A glutamate on a strand of the target, a putative pterin-4-alpha-carbinolamine dehydratase from Novosphingobium aromaticivorans, draws a cluster of hydrogen bonds from our starting nanobody.

Target: MTVARLTDAERDALLAELPEWALREDGLAIVRTFRFADFSQAWGFMNRVALHAEKTDHHPEWFNVYNRVEVTLTTHDADGLSARDADMARAMESFL

Starting nanobody: QVQLQESGGGLVQPGGSLRLSCAASGFTFSNYLMSWVRQAPGEGREWVSDISGRLVIKYYADSVKGRFTIARDNVKNTLYLLMDSLKSDDTAVYYCARESLGPGIEPEYDYWGQGTQVTVSS

Modelled complex:
Amino acid sequence: MTVARLTDAERDALLAELPEWALREDGLAIVRTFRFADFSQAWGFMNRVALHAEKTDHHPEWFNVYNRVEVTLTTHDADGLSARDADMARAMESFL
Amino acid sequence: QVQLQESGGGLVQPGGSLRLSCAASGFTFSNYLMSWVRQAPGEGREWVSDISGRLVIKYYADSVKGRFTIARDNVKNTLYLLMDSLKSDDTAVYYCARESLGPGIEPEYDYWGQGTQVTVSS
């Protein structure tokens, strides 16, 4: 199954829309570290993201310690970034 | 006991390069965001770069972006700062710092090294 990779223009527009996200050095992923007031808030955020990810069948790579959540978004089937990563990033922003 | 020890500073000409190291011990290094912070004589501390613990997400101050590279080795518990194209205004004491996991959304540092001097002079 093949998923379309974002064009350079679409990627640049996405990063301009979401300035807290950064392009990973290889250009194949977007990354962000989230900080929360405490673990309860971090866990609540992760739970909302997890339900959304399962609904849309697109899941983040992430790590949590206490009030920090480190996130990487990429699409294996696109060998890079796809609209699925963009939609997930926007969803994460909406859960803040 | 948490310990952070910087090394690798020195005197270098403009345009030169240095690699700073910070040896970490006494905590689970890979769980923590680590930072480089510098302080020029008579000035406040200036954040330089962050690197997250497990996914190794990197951030840079605009003043160093494109010239400095932060890296970490979670097996050796060592933080690095590769500094290229050095300028006179990069002259400062460079500190390794660990970001606190305490409550609140503002970043705070709970442990600091003693610093290593970087001097860029013609």

That glutamate is E70, numbering each chain sequentially rather than by an antibody scheme. The binder's CDR2 gathers around it, while CDR3 reaches target R35, N67 and R68. Every structure here is predicted, and every binding effect is computed from those models rather than measured. Each step is compared with the baseline, the best design so far.

## Step 1: L55F, G104F

Is this pair of edits neutral for binding? No, it is predicted to be detrimental. In CDR2, L55 rests against target W62, E70 and V71; in CDR3, the G104 backbone bonds to target A37 and N67. With both rings added, the binder cannot be placed reliably, so the cause is unclear. We keep the starting design.

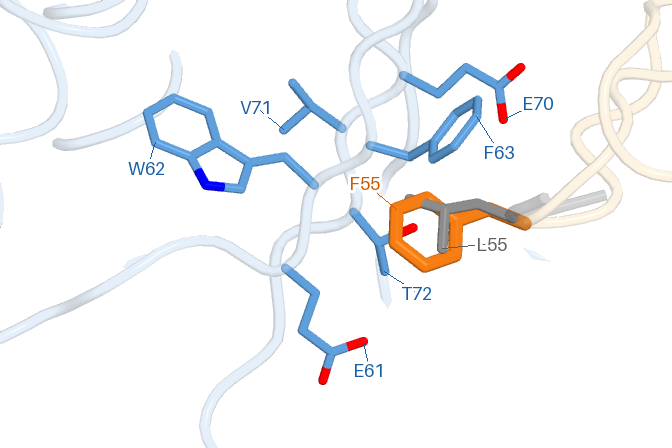
L55F beside target W62, F63 and E70, with the old side chain gray, the new one orange and target residues blue. Only one of the repeated predictions is pictured each time, with dashes for its possible hydrogen bonds; the discussion ignores those that don't recur across predictions.

## Step 2: R54M, P107I

What do these edits do to affinity? They raise it in the prediction, and both enter the baseline. M54 keeps the arginine's packing against target F63 and backbone bond to E70. In CDR3, I107 leans on target R35, which proline only grazed. Methionine may suit an aromatic neighbour and isoleucine may reach further, but we cannot divide the credit.

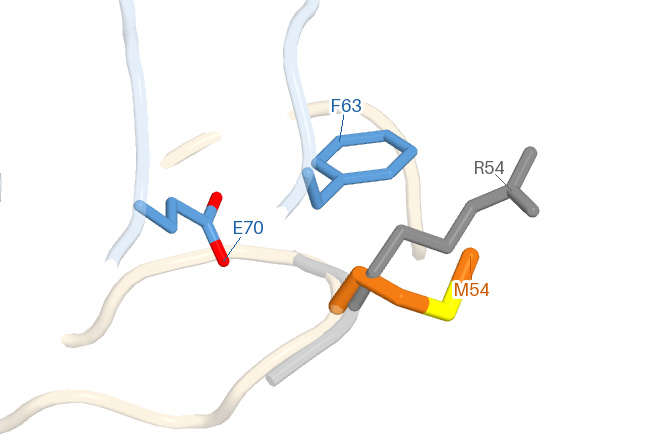
R54M beside target F63 and E70.

## Step 3: L101I, I105P

Are these CDR3 edits likely to harm binding? Yes, the predicted harm is large, and we drop them. L101 brushed target V65, Y66 and R68, and I105 lay against target A37; now no convincing complex forms. Branching near the backbone, combined with proline's rigidity, may reshape the loop.

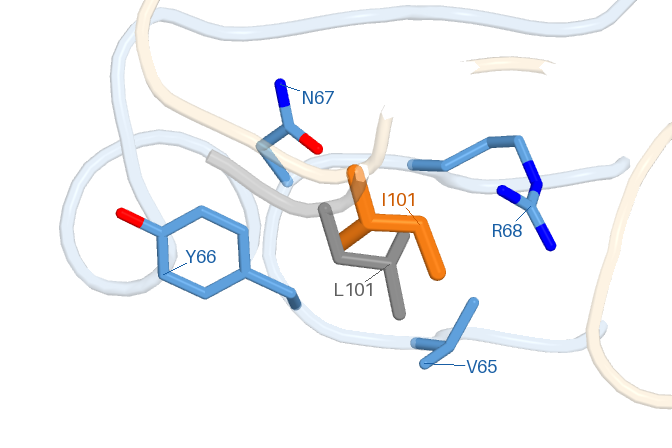
L101I beside target V65, Y66, N67 and R68.

## Step 4: M54R, L55W, E99K

Should we consider this variant a downgrade? Yes, a steep one in the model, so the baseline stands. Binder E99 formed salt bridges with target R35 and R68, while M54 and L55 met target F63. No dependable arrangement survives. Lysine would plausibly repel those arginines, though the other edits may contribute.

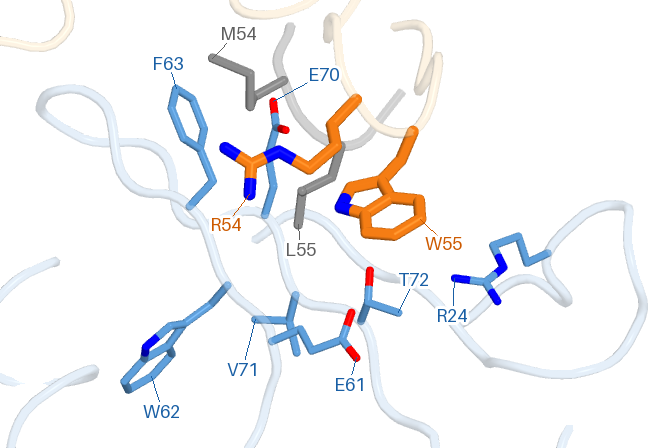
L55W and M54R near target W62, F63 and E70.

## Step 5: M54H, I57R, G104Y

Does this variant hold the target more tightly? Seemingly not; its predicted grip loosens greatly, and we discard it. M54 touched target F63, I57 nestled against target V31, R32 and E70, and G104 bonded through its backbone. The new placement is too uncertain to read, although an arginine beside target R32 could be uncomfortable.

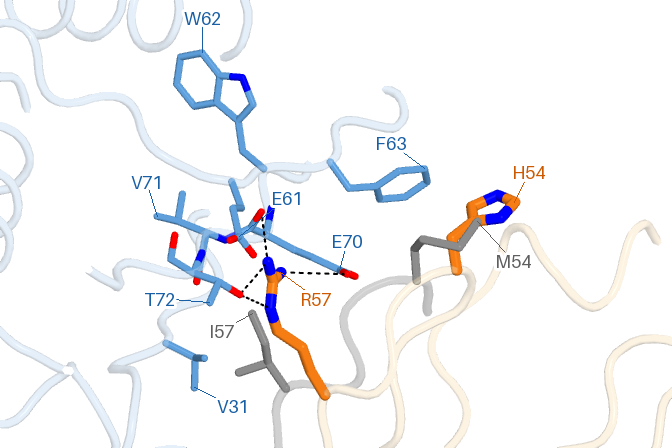
I57R and M54H near target V31, F63 and E70.

## Step 6: L55S

Does L55S make a weaker binder? No, computed binding is about unchanged, and leucine stays. Serine gives up packing against target W62, F63 and V71 but adds a side-chain hydrogen bond to E70, keeping the backbone one. The polar gain may offset the hydrophobic loss.

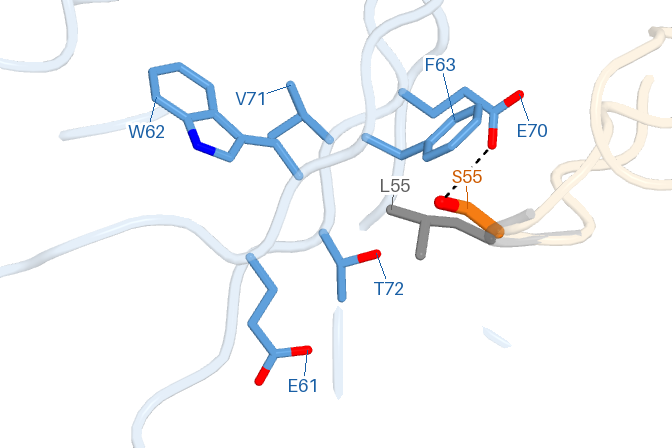
L55S beside target W62, F63, E70 and V71.

## Step 7: G53S, E106V, I107P

Is this trio neutral for binding? Yes, roughly neutral as modelled, so it is not adopted. S53 adds a hydroxyl bond to target E70. V106 skims target R35 as glutamate did, and P107 retains packing there. Binder N31 loses its backbone bond to target R68, so gains and losses may cancel.

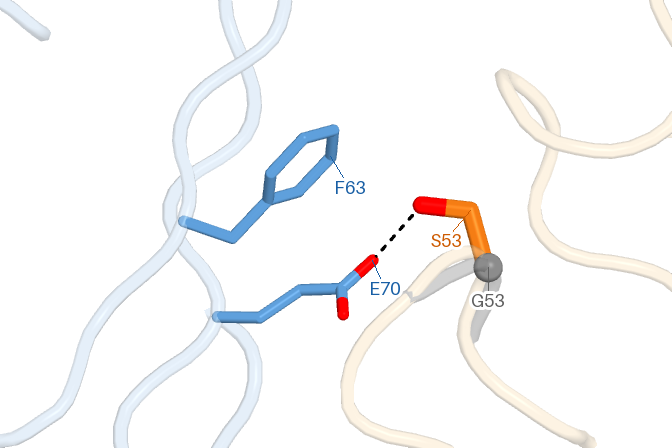
G53S beside target F63 and E70.

## Step 8: L101G, P103G

What do these glycines do to affinity? They are predicted to lower it sharply, and we leave them behind. L101 and P103 made only glancing contact around target Y66, yet without them no credible complex emerges. Glycine frees the backbone, so together these edits may leave CDR3 too floppy.

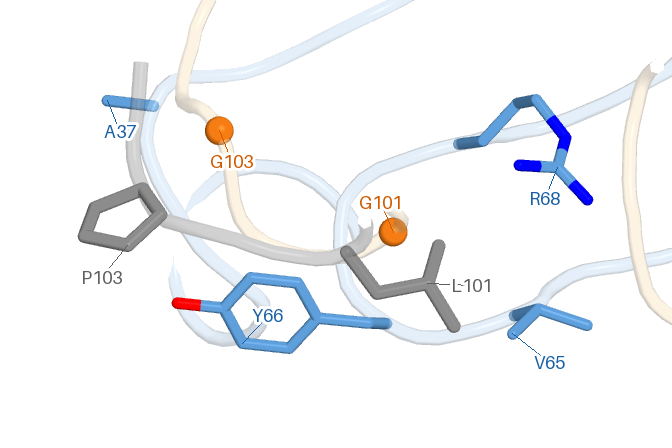
L101G and P103G near target A37, V65, Y66 and R68.

## Step 9: L55F, V56A, G104F

Is this combination likely to harm binding? No, it is expected to help, and it becomes the baseline. F55 keeps leucine's contacts, including the aromatic target residues W62 and F63, and extends to E61. A56, like valine, hardly reaches target E70. F104 keeps the backbone bond to target N67 but loses that to A37.

The same phenylalanines fared worse in step 1. The difference could lie in V56A or in the M54 and I107 now present: an edit's value depends on its company.

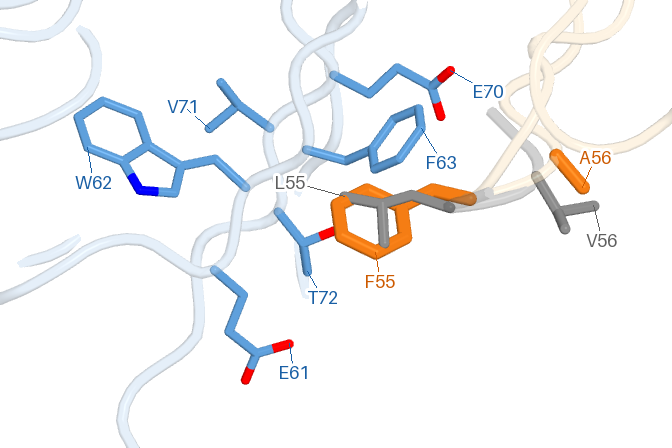
L55F and V56A near target E61, W62, F63 and E70.

## Step 10: S52T, M54F

Would this pair count as a downgrade? Yes, a severe one by prediction, so neither edit stays. S52 sat against target E70 and hydrogen-bonded to it, while M54 lay on target F63. The variant finds no trustworthy position. Threonine's extra methyl may crowd the glutamate, but it is not tested alone.

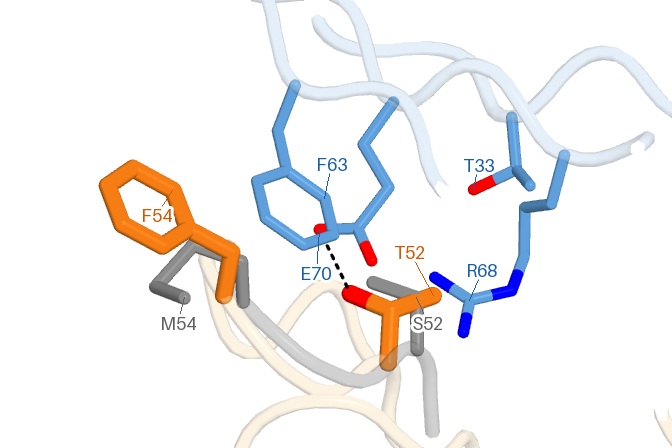
S52T and M54F near target T33, F63, R68 and E70.

## Step 11: Y59Q

Does Y59Q tighten the binder's hold? Apparently not; the modelled grip loosens slightly, and tyrosine remains. In CDR2, Y59 pressed against target T33 and hydrogen-bonded to its backbone and side chain. Glutamine makes no lasting contact, perhaps lacking the ring's reach and rigidity.

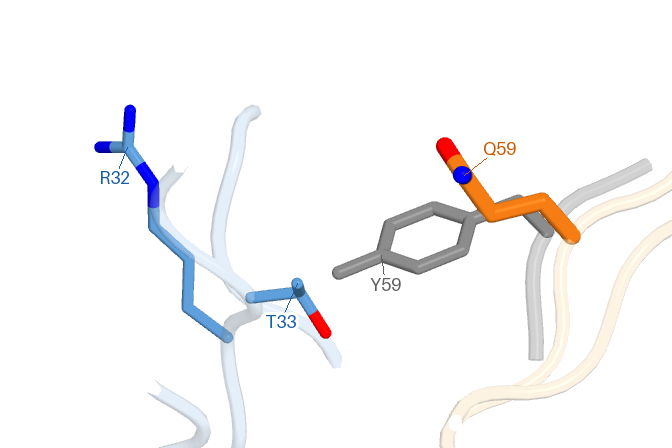
Y59Q beside target R32 and T33.

## Step 12: G53Y, M54Y

Do these tyrosines weaken the binder? No, predicted binding is much the same, and the baseline holds. Y53 trades glycine's backbone bond to target E70 for packing against F63, R68 and E70, plus a hydrogen bond to R68. Y54 repeats methionine's contacts. There seems to be room for rings here, but no net reward.

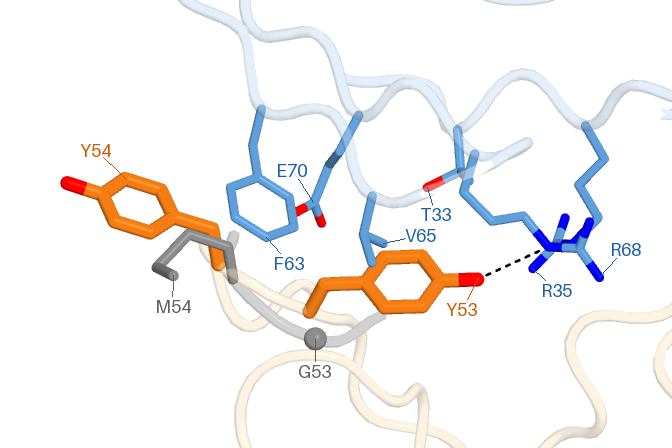
G53Y and M54Y near target F63, R68 and E70.

## Step 13: M54R, I105P, E106V

Is this set neutral as far as binding goes? No, it is computed to be highly detrimental, and we set it aside. M54 met target F63 and E70, I105 met target A37, and E106 grazed target R35. The variant has no reliable fit. Each new residue has appeared in a design that docked, so the contacts identify no single culprit.

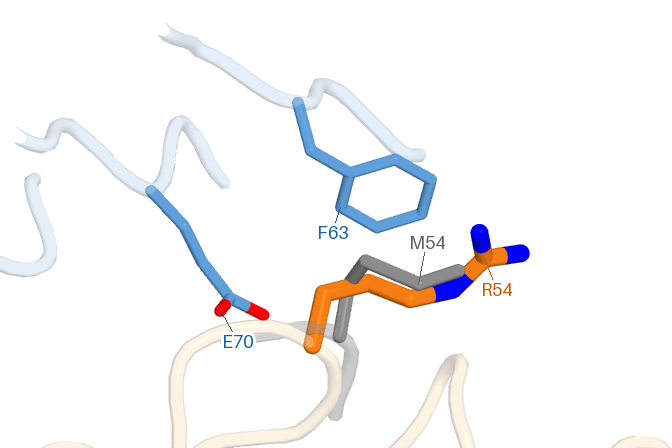
M54R beside target F63 and E70.

## Step 14: P103G

What does P103G alone do to affinity? It leaves the prediction about level, so proline stays. Where P103 brushed target A37 and Y66, G103 makes a backbone bond to target N67, but binder E99 loses its salt bridge to target R35. This tolerance suggests that step 8's loss came from L101G or the pairing.

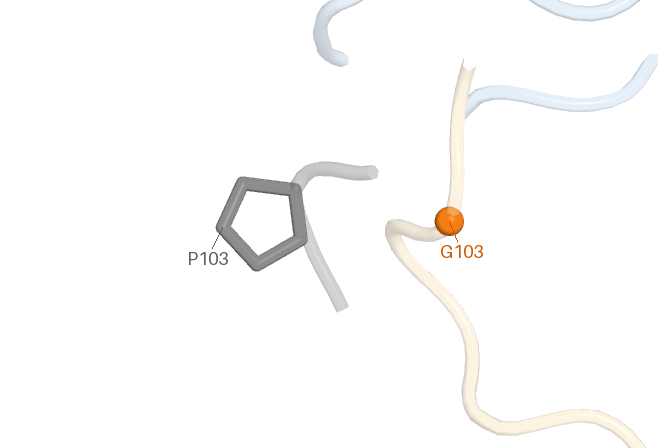
P103G, with the old binder laid onto the new pose.

## Step 15: L33I

Is L33I, in CDR1, likely to hurt binding? No, a benefit is predicted, and it joins the baseline. Leucine rested on target R68, whereas isoleucine only skims target T33, R35 and R68. The gain may be indirect: binder D50 acquires a salt bridge to R35, and binder S100 a backbone bond to R68. Binder Y59 also trades some contact with target T33 for a bond to the target's E20 backbone.

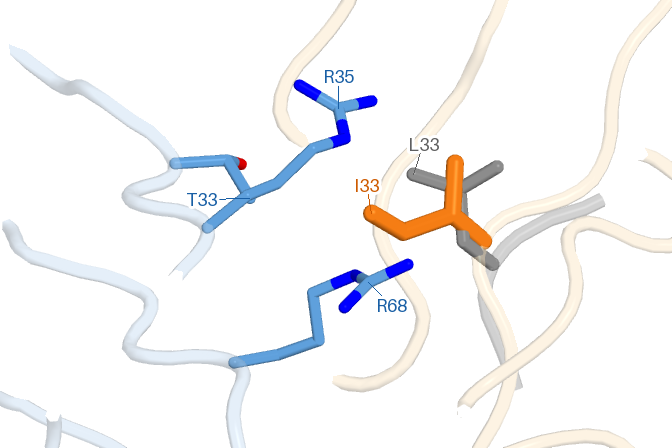
Binder edit L33I beside target T33, R35 and R68.

## Step 16: P103G, I105P

Should we call this variant a downgrade? No, the model makes it essentially a lateral move, and the baseline is unchanged. Position 103 stays at the fringe, shifting from target A37 and N67 to R68. Neither residue at 105 makes steady contact, which may be why proline is tolerated here.

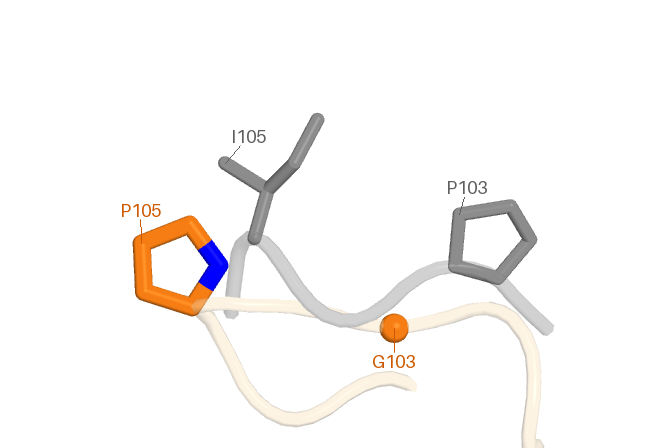
P103G and I105P, with the old binder laid onto the new pose.

## What does this target want?

The best design carries L33I, R54M, L55F, V56A, G104F and P107I. It is predicted to bind far better than the start, with moderate confidence in the modelled interface.

Final nanobody: QVQLQESGGGLVQPGGSLRLSCAASGFTFSNYIMSWVRQAPGEGREWVSDISGMFAIKYYADSVKGRFTIARDNVKNTLYLLMDSLKSDDTAVYYCARESLGPFIEIEYDYWGQGTQVTVSS

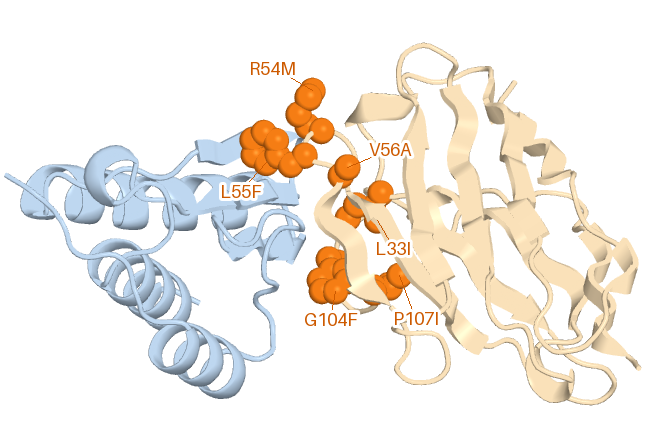
The whole final complex, target pale blue and binder pale orange, with side chains that differ from the start as orange spheres.

The predictions favor a CDR2 that surrounds target E70 with hydrogen bonds, from a small S52 and the backbone of positions 53 to 55. Around these, the best design sets hydrophobic M54 and aromatic F55 against target F63, I57 against target V31 and R32, and Y59 near target T33.

They also favor complementary charges: acidic D50 and E99 facing target R35, E99 also reaching target R68, and basic K58 facing target E25. CDR3 adds backbone bonds to target A37, N67 and R68, with hydrophobic L101, F104 and I107 lying along the arginines.

The models counsel against removing Y59 and, less certainly because the edits came in groups, against a positive charge at 57 or 99, branching at 52, or replacing L101. Extra contacts alone promise little, since several variants gain some without any better predicted binding.